The starting design is a nanobody (VHH) set against a bacterial methionine–tRNA ligase. Its structures and binding outcomes all come from computation, and none has been measured.

Target sequence: MSDSETPAPESACEQIPAEAPPASPAKATITYDDFCKLDLRVGKIVEVADHPNADKLLVLQVDLGNEKRQLLAGIKQYYSHESLLGRNIIVVANLAPRKMRGLESQGMLIAASTDDEKSDVVILTTEKDTPPGATCS

Starting nanobody: EVQLVESGGGLVQTGDSLRLSCAASGSDFDDYVAAWFRQAPGKQRELVARVGSNGDASYADFAKVRFTISRDTAKQTVYLQMSSLRPEDTAVYYCAVDPFLVRYWGQGTQVTVSS

Here is the predicted structure of the unmutated complex.
């Protein structure tokens, strides 16, 4: 079982001696083959607009190197258009298209939510300048 | 925008069962993760259960045995079946959905469990 992190997690201990307060339940374990089903790509945001019919969503045009894609993302309250333009993001490129209020999203960017109330939502990016379309693993 | 309407709350006695419903409007998306949260007086809101579009569910430890989350995709409705209710389950129960990283909340439904 693996997640992307610098040190390998040592999940050898499944017995917690003291009961912790209730926390958000963990998602089920997946196999490495499941992880390999994801097509993760670096994308560059080349256009940002407000969603005309969903006030919390942005409409992003994202350059994946060999194509440009439209993504929807509920990050409007956290980021200005200017702060996003030109930024690298990590895209799940093989997600089935989804619609929201008449517009289609052809993938999804990856972000960290700091809590269940989504007090902050922080998009993932590359640490160094990386070409659009680079694969992630 | 997505609107969520909870129903099914009320006053019940210890040991009773209750089913909460959450109807979602704005249904031009085909899948979403849905969840139930609760907030007891003076406490922080806490996750009770979540269910994915494929029906996979996960539960907080306090809910694993007594509560079941389910969904009816055709009706855009999420349910929380609560059994063996206890006074500590008294709370406002909220449903939530997370399309595209944004969280939408319902207005909440009160559940009160008396001794």
């Amino acid at each position: 079982m693996s997640d992307s992190e610098t040190p390998a997690p040592e999940s050898a201990c499944e017995q917690i001696p003291a009961e912790a307060p209730p926390a958000s339940p963990a998602k089920a374990t997946i196999t490495y083959d499941d992880f390999c089903k994801l097509d993760l790509r670096v994308g560059k945001i080349v256009e940002v607009a407000d969603h005309p019919n969903a006030d919390k969503l942005l409409v992003l045009q994202v350059d994946l190197g060999n194509e440009k894609r439209q993504l929807l993302a509920g990050i409007k309250q956290y980021y200005s258009h200017e702060s996003l333009l030109g930024r690298n993001i990590i895209v799940v490129a093989n997600l089935a298209p989804r619609k929201m209020r008449g517009l289609e999203s052809q993938g999804m960017l990856i972000a960290a939510s700091t809590d269940d109330e989504k007090s902050d939502v922080v998009i993932l990016t590359t640490e160094k300048d990386t070409p659009p379309g680079a694969t992630c693993s | 925008e997505v609107q969520l309407v909870e129903s099914g709350g009320g006053l019940v006695q210890t040991g009773d069962s209750l089913r909460l419903s959450c109807a979602a409007s704005g249904s031009d998306f085909d899948d979403y993760v849905a969840a139930w949260f609760r907030q007891a007086p003076g406490k922080q809101r806490e996750l009770v259960a979540r269910v994915g579009s494929n029906g996979d569910a996960s539960y907080a430890d306090f809910a694993k045995v007594r509560f079941t989350i389910s969904r009816d995709t055709a009706k855009q409705t999420v349910y929380l079946q609560m059994s063996s209710l206890r006074p500590e389950d008294t709370a406002v129960y909220y449903c939530a959905v997370d399309p595209f990283l944004v969280r939408y909340w319902g207005q909440g439904t009160q559940v009160t469990v008396s001794s």

Numbering runs sequentially along each chain and follows no antibody scheme. The nanobody's CDR3 loop makes much of the contact. Its Phe100 sits among target Leu57, Leu72, Arg98, Lys99, Met100 and Ser105, and forms a backbone-to-backbone hydrogen bond with target Gly74. Next along the loop, Leu101 lies against target Met108 and Ala111, Val102 meets target Lys56, and Arg103 reaches target Asp116 and Lys118. CDR1 covers the target stretch from Arg98 to Gly102, while framework Arg45 forms a salt bridge with target Glu117.

## Mutant 1: position 59

The swap is tyrosine 59 to phenylalanine, in CDR2, where the tyrosine only grazes target Pro25. The mutant scores about level with the starting design, which remains the running best. Phenylalanine grazes the same proline, so the lost hydroxyl probably does little at the interface.

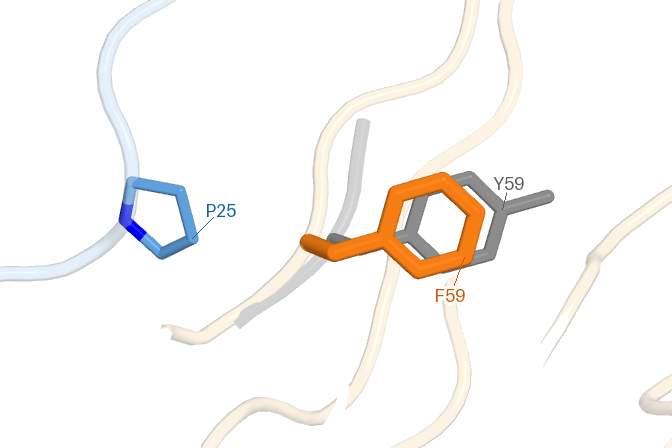
Tyrosine 59 to phenylalanine beside target Pro25, with the old side chain in gray, the new one in orange and the target in blue. Dashes in these pictures mark polar contacts in a single prediction; a bond that most other predictions lack is treated as absent in the text.

## Mutant 2: position 100

This mutant changes phenylalanine 100 to valine, replacing the CDR3 ring that sits among target Leu57, Leu72, Met100 and their neighbors. The swap is predicted to weaken binding greatly and is dropped. The model cannot place the mutant reliably, so there are no new contacts to read. Valine is short and branches right next to the backbone, and it may simply fail to reach far enough into this hydrophobic site.

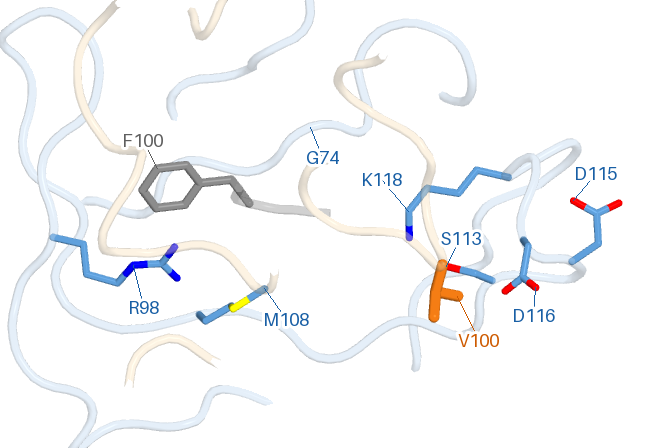
Phenylalanine 100 to valine, laid onto the earlier design's pose, with target residues including Gly74, Arg98 and Met108.

## Mutant 3: position 101

Next door in CDR3, the swap is leucine 101 to phenylalanine. The leucine rests on target Met108 and Ala111. Predicted binding is essentially unchanged, and leucine stays. The ring keeps both contacts and adds target Leu109 and Val121, while nanobody Trp105 gains contact with target Glu117. Nanobody Arg103 also ends up near the like charge of target Lys118, which might offset the extra packing. The patch seems to accept either hydrophobic side chain.

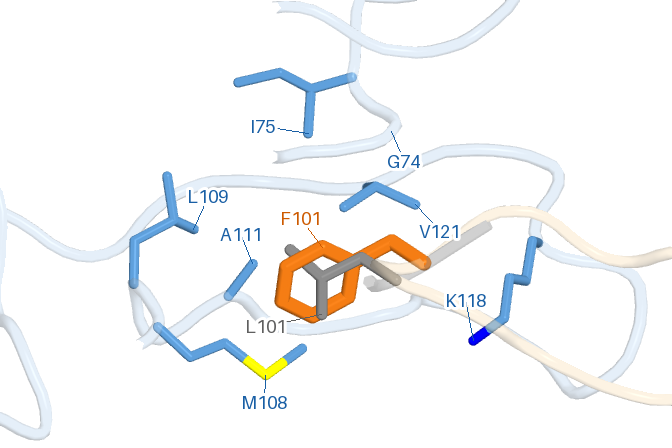
Leucine 101 to phenylalanine among target Ile75, Met108, Leu109, Ala111 and Val121.

## Mutant 4: position 59

Here the swap is tyrosine 59 to histidine, at the CDR2 position that brushes target Pro25. By the model, this mutant is about as likely to bind as the running best, so tyrosine remains. Histidine makes the same glancing contact. With three different rings behaving alike, this position appears too peripheral to distinguish among them.

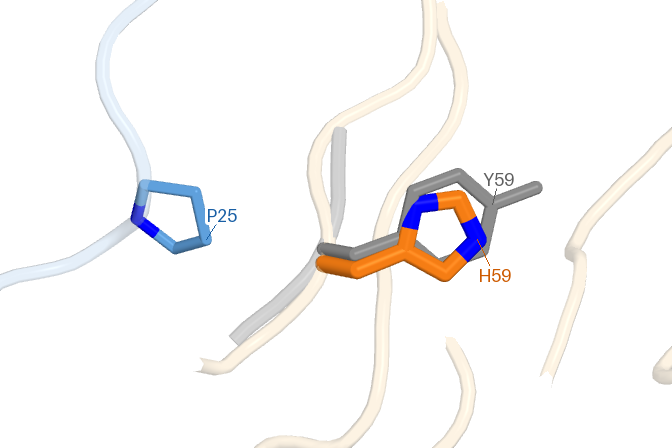
Tyrosine 59 to histidine next to target Pro25.

## Mutant 5: position 28

In CDR1, the swap is aspartate 28 to valine. The aspartate lies against target Met100 and Arg101 and hydrogen bonds to the backbone of target Arg101 and Gly102. The mutant scores about the same as the running best and is not carried forward. Valine makes no consistent contact with the target. Losing those hydrogen bonds at no clear cost suggests they contribute little, perhaps because water can replace them at the edge of an interface.

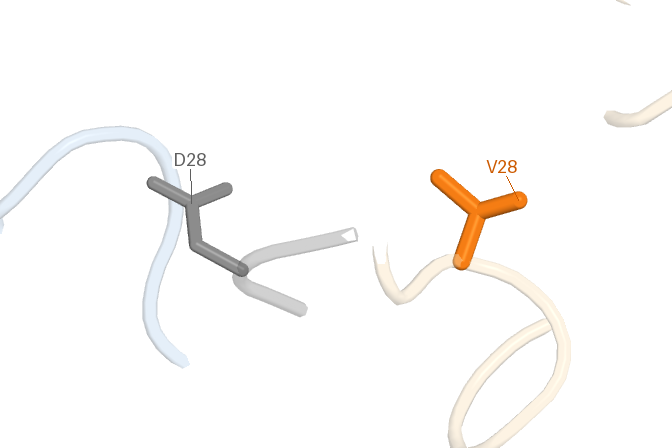
Aspartate 28 to valine, with the old binder laid onto the new pose and no target residue close enough to draw.

## Mutant 6: position 102

Back in CDR3, the swap is valine 102 to alanine. The valine sits against target Lys56. This change is predicted to strengthen binding greatly, and the mutant becomes the running best.

Alanine still touches target Lys56, and the gains appear around it. The backbone of nanobody Arg103 now hydrogen bonds to that lysine, nanobody Glu1 meets target Asp55, and nanobody Trp105 rests on target Glu117. A likely explanation is that valine's two extra methyl groups crowd a tight spot, and removing them lets the loop settle against the target.

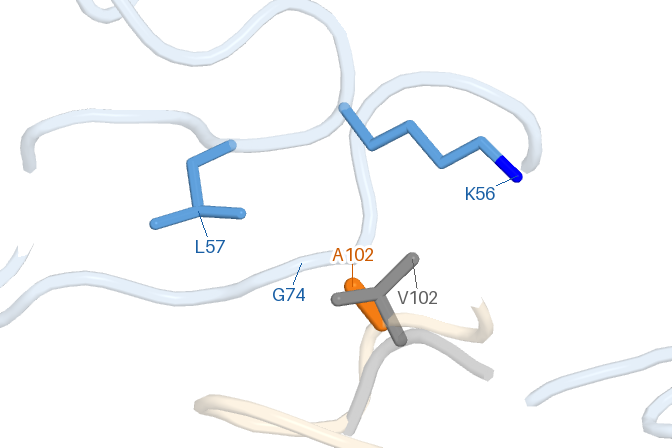
Valine 102 to alanine near target Lys56, Leu57 and Gly74.

## Mutant 7: position 58

On the Ala102 design, the next swap is serine 58 to tyrosine, in CDR2. The serine makes only slight contact with target Pro25. Predicted binding holds roughly steady, and serine stays. The larger ring lies against target Pro25 and Lys27, but added contact with this outlying loop apparently counts for little.

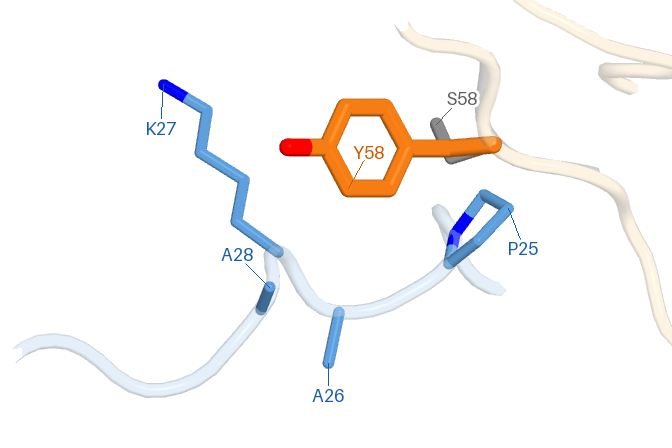
Serine 58 to tyrosine along target Pro25, Ala26, Lys27 and Ala28.

## Mutant 8: position 104

This mutant changes tyrosine 104 to glutamine, at the end of CDR3. In the running best, the tyrosine lies against target Lys56. The mutant is far less likely to bind, by the model, and is set aside. No dependable pose emerges, so any explanation is tentative. An aromatic ring offers a broad, rigid face to the carbon chain of a lysine and may also brace its own loop. Flexible, polar glutamine would do both jobs less well.

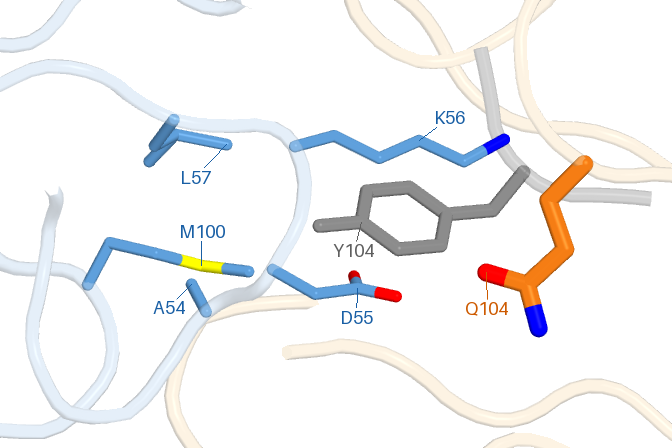
Tyrosine 104 to glutamine, laid onto the earlier design's pose, near target Ala54, Asp55, Lys56, Leu57 and Met100.

## Mutant 9: position 99

The swap here is proline 99 to isoleucine, in CDR3, where the proline rests on target Met100. The mutant scores above the running best and takes its place, carrying Ile99 and Ala102 forward.

Isoleucine only skims target Leu57 and Met100, and nanobody Phe100 loses its contact with target Lys99, so the contacts do not explain the gain. Proline restricts the backbone, and replacing it may let the loop take a more suitable shape.

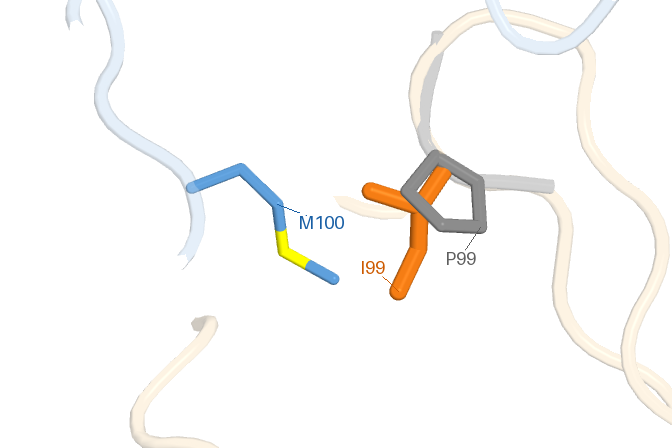
Proline 99 to isoleucine beside target Met100.

## Mutant 10: position 100

Now comes phenylalanine 100 to leucine. At this stage the ring touches target Leu57, Leu72, Arg98, Met100 and Ser105, and its backbone pairs with target Gly74. The swap is predicted to strengthen binding, so Leu100 joins Ile99 and Ala102 in the running best.

Leucine keeps the backbone hydrogen bond and the three hydrophobic partners, giving up target Arg98 and Ser105. Elsewhere, nanobody Asp28 gains contact with target Met100, nanobody Phe29 with target Arg98, and nanobody Leu101 with target Ile75. Leucine reaches one carbon farther than valine but is less bulky than phenylalanine, so it plausibly fills the site while letting neighboring residues close in. Valine was tried before the swaps at 99 and 102, however, so that comparison is imperfect.

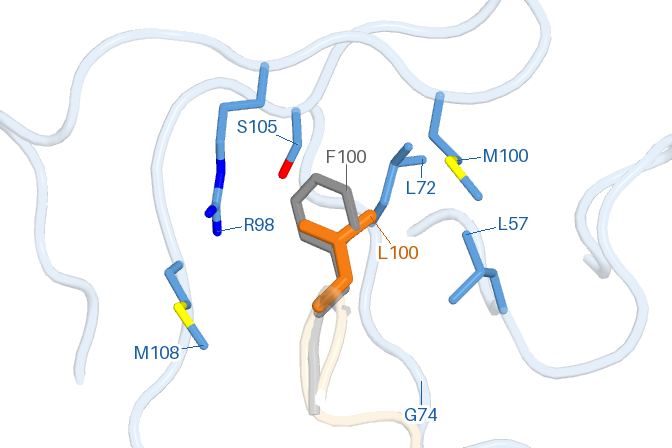
Phenylalanine 100 to leucine among target residues including Leu57, Leu72, Gly74, Arg98 and Met100.

## Mutant 11: position 104

This time the swap is tyrosine 104 to aspartate, again replacing the ring that lies on target Lys56. The mutant scores below the running best, and tyrosine is kept. Aspartate forms a salt bridge with the lysine and nanobody Leu101 gains contact with target Ala111, but the backbone of nanobody Asp31 loses its hydrogen bond to target Arg98. Together with the glutamine result, this suggests that the ring's packing is worth more than a polar partner for the lysine, even an oppositely charged one.

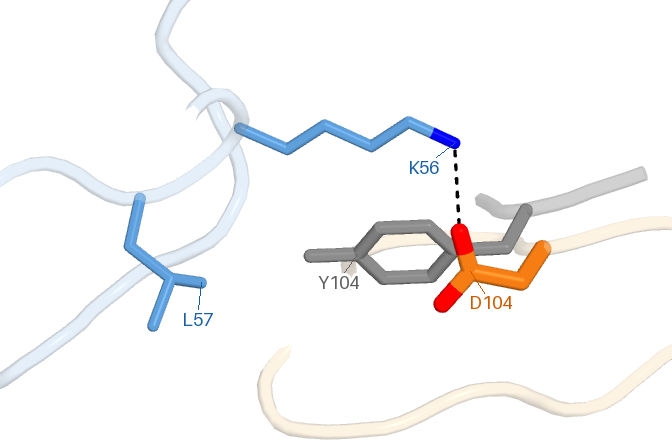
Tyrosine 104 to aspartate beside target Lys56 and Leu57.

## Mutant 12: position 103

The swap is arginine 103 to histidine, in CDR3. The arginine's side chain hydrogen bonds to the backbone of target Asp116 and lies along target Lys118, while its own backbone bonds to target Lys56. By the model, the mutant is less likely to bind, so arginine stays.

Histidine keeps both lysine contacts but loses the bond to target Asp116, probably because it is too short. Nanobody Leu101 also loses a backbone hydrogen bond to target Lys118, and nanobody Ala102 loses contact with target Gly74. A new contact between nanobody Ser58 and target Pro25 does not appear to compensate.

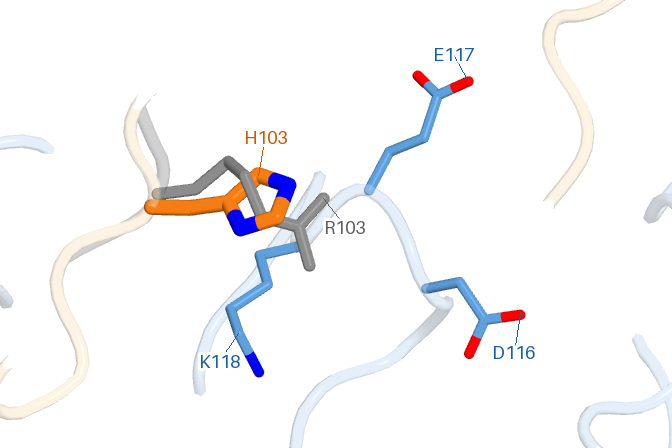
Arginine 103 to histidine near target Asp116, Glu117 and Lys118.

## Mutant 13: position 102

This mutant changes alanine 102 to serine. The alanine's methyl group now sits against target Lys56 and Gly74. The swap is predicted to weaken binding and is not kept. Serine touches the lysine but no longer the glycine. The salt bridge from nanobody Asp98 to target Lys118 also disappears, although nanobody Ser58 gains contact with target Pro25. Since alanine scores above both valine and serine, the spot seems to suit a side chain that is very small and also nonpolar.

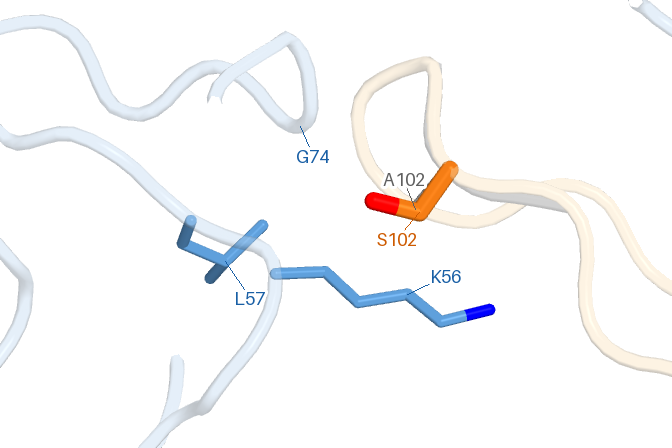
Alanine 102 to serine, with the old binder laid onto the new pose, near target Lys56, Leu57 and Gly74.

## Mutant 14: position 50

In CDR2, the swap is arginine 50 to phenylalanine. The arginine forms a salt bridge with target Asp116. The mutant scores on a par with the running best, which keeps its arginine. Phenylalanine instead lies against target Pro25 and Lys27, and nanobody Ser58 also settles on that proline. Either the new packing balances the lost salt bridge, or neither matters much.

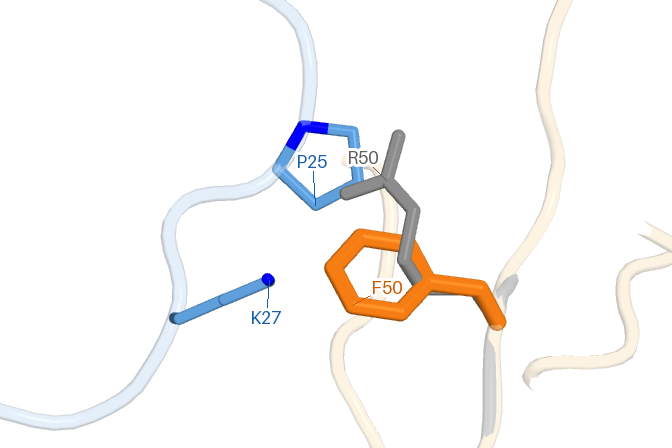
Arginine 50 to phenylalanine, with the old binder laid onto the new pose, beside target Pro25 and Lys27.

## Mutant 15: position 103

Here the swap is arginine 103 to serine, replacing the side chain that runs along target Lys118 to the backbone of target Asp116. The mutant scores below the running best and is dropped.

Like histidine, serine keeps the contacts with target Lys56 and Lys118 but misses target Asp116. Nanobody Leu47 also loses contact with that aspartate, nanobody Ala102 leaves target Gly74, and nanobody Leu101 trades target Ile75 for Ala111. Both replacements lose the same hydrogen bond and disturb their neighbors, suggesting that arginine's long reach helps hold the loop in place.

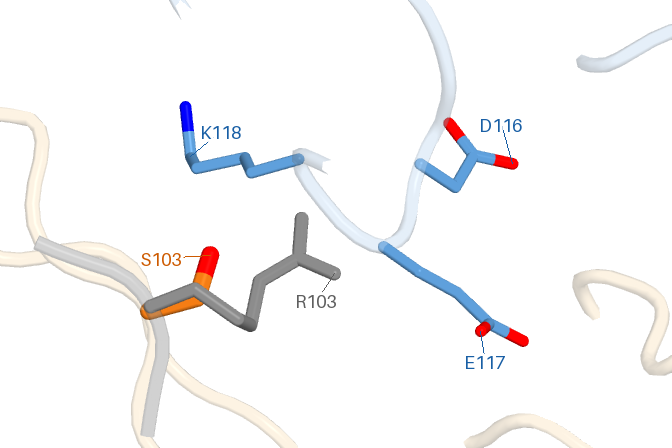
Arginine 103 to serine near target Asp116, Glu117 and Lys118.

## The overall best design

The best design is mutant 10, which combines proline 99 to isoleucine, phenylalanine 100 to leucine and valine 102 to alanine. It scores far above the starting design, and the model is confident in its interface.

Final nanobody: EVQLVESGGGLVQTGDSLRLSCAASGSDFDDYVAAWFRQAPGKQRELVARVGSNGDASYADFAKVRFTISRDTAKQTVYLQMSSLRPEDTAVYYCAVDILLARYWGQGTQVTVSS

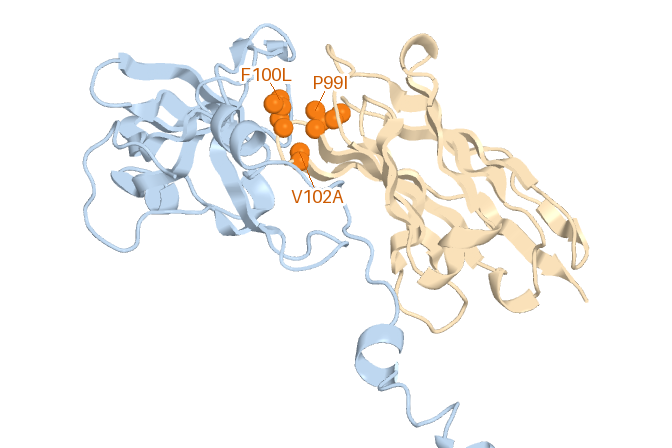
The final complex, with the target in pale blue, the nanobody in pale orange and the side chains that differ from the start as orange spheres.

## What this target wants

The predictions favor a closely fitted CDR3, with nanobody positions 100 to 104 carrying the interface. At 100 they favor leucine, long enough to reach target Leu57, Leu72 and Met100, with its backbone bonded to target Gly74. At 101, leucine and phenylalanine both suit the hydrophobic patch around target Met108 and Leu109. Position 102 does best with alanine, tucked against target Lys56 and Gly74. Position 103 favors arginine, which reaches the backbone of target Asp116, and 104 favors the tyrosine ring against target Lys56. At 99, isoleucine is preferred to proline, possibly for the sake of loop shape.

The model argues against valine at 100, added bulk or polarity at 102, shorter side chains at 103, and trading the ring at 104 for a polar or acidic group. Swaps at nanobody positions 28, 50, 58 and 59 make little predicted difference, even when they add contacts. On this target, the predictions reward side chains of the right size in CDR3 more than extra contact around the rim.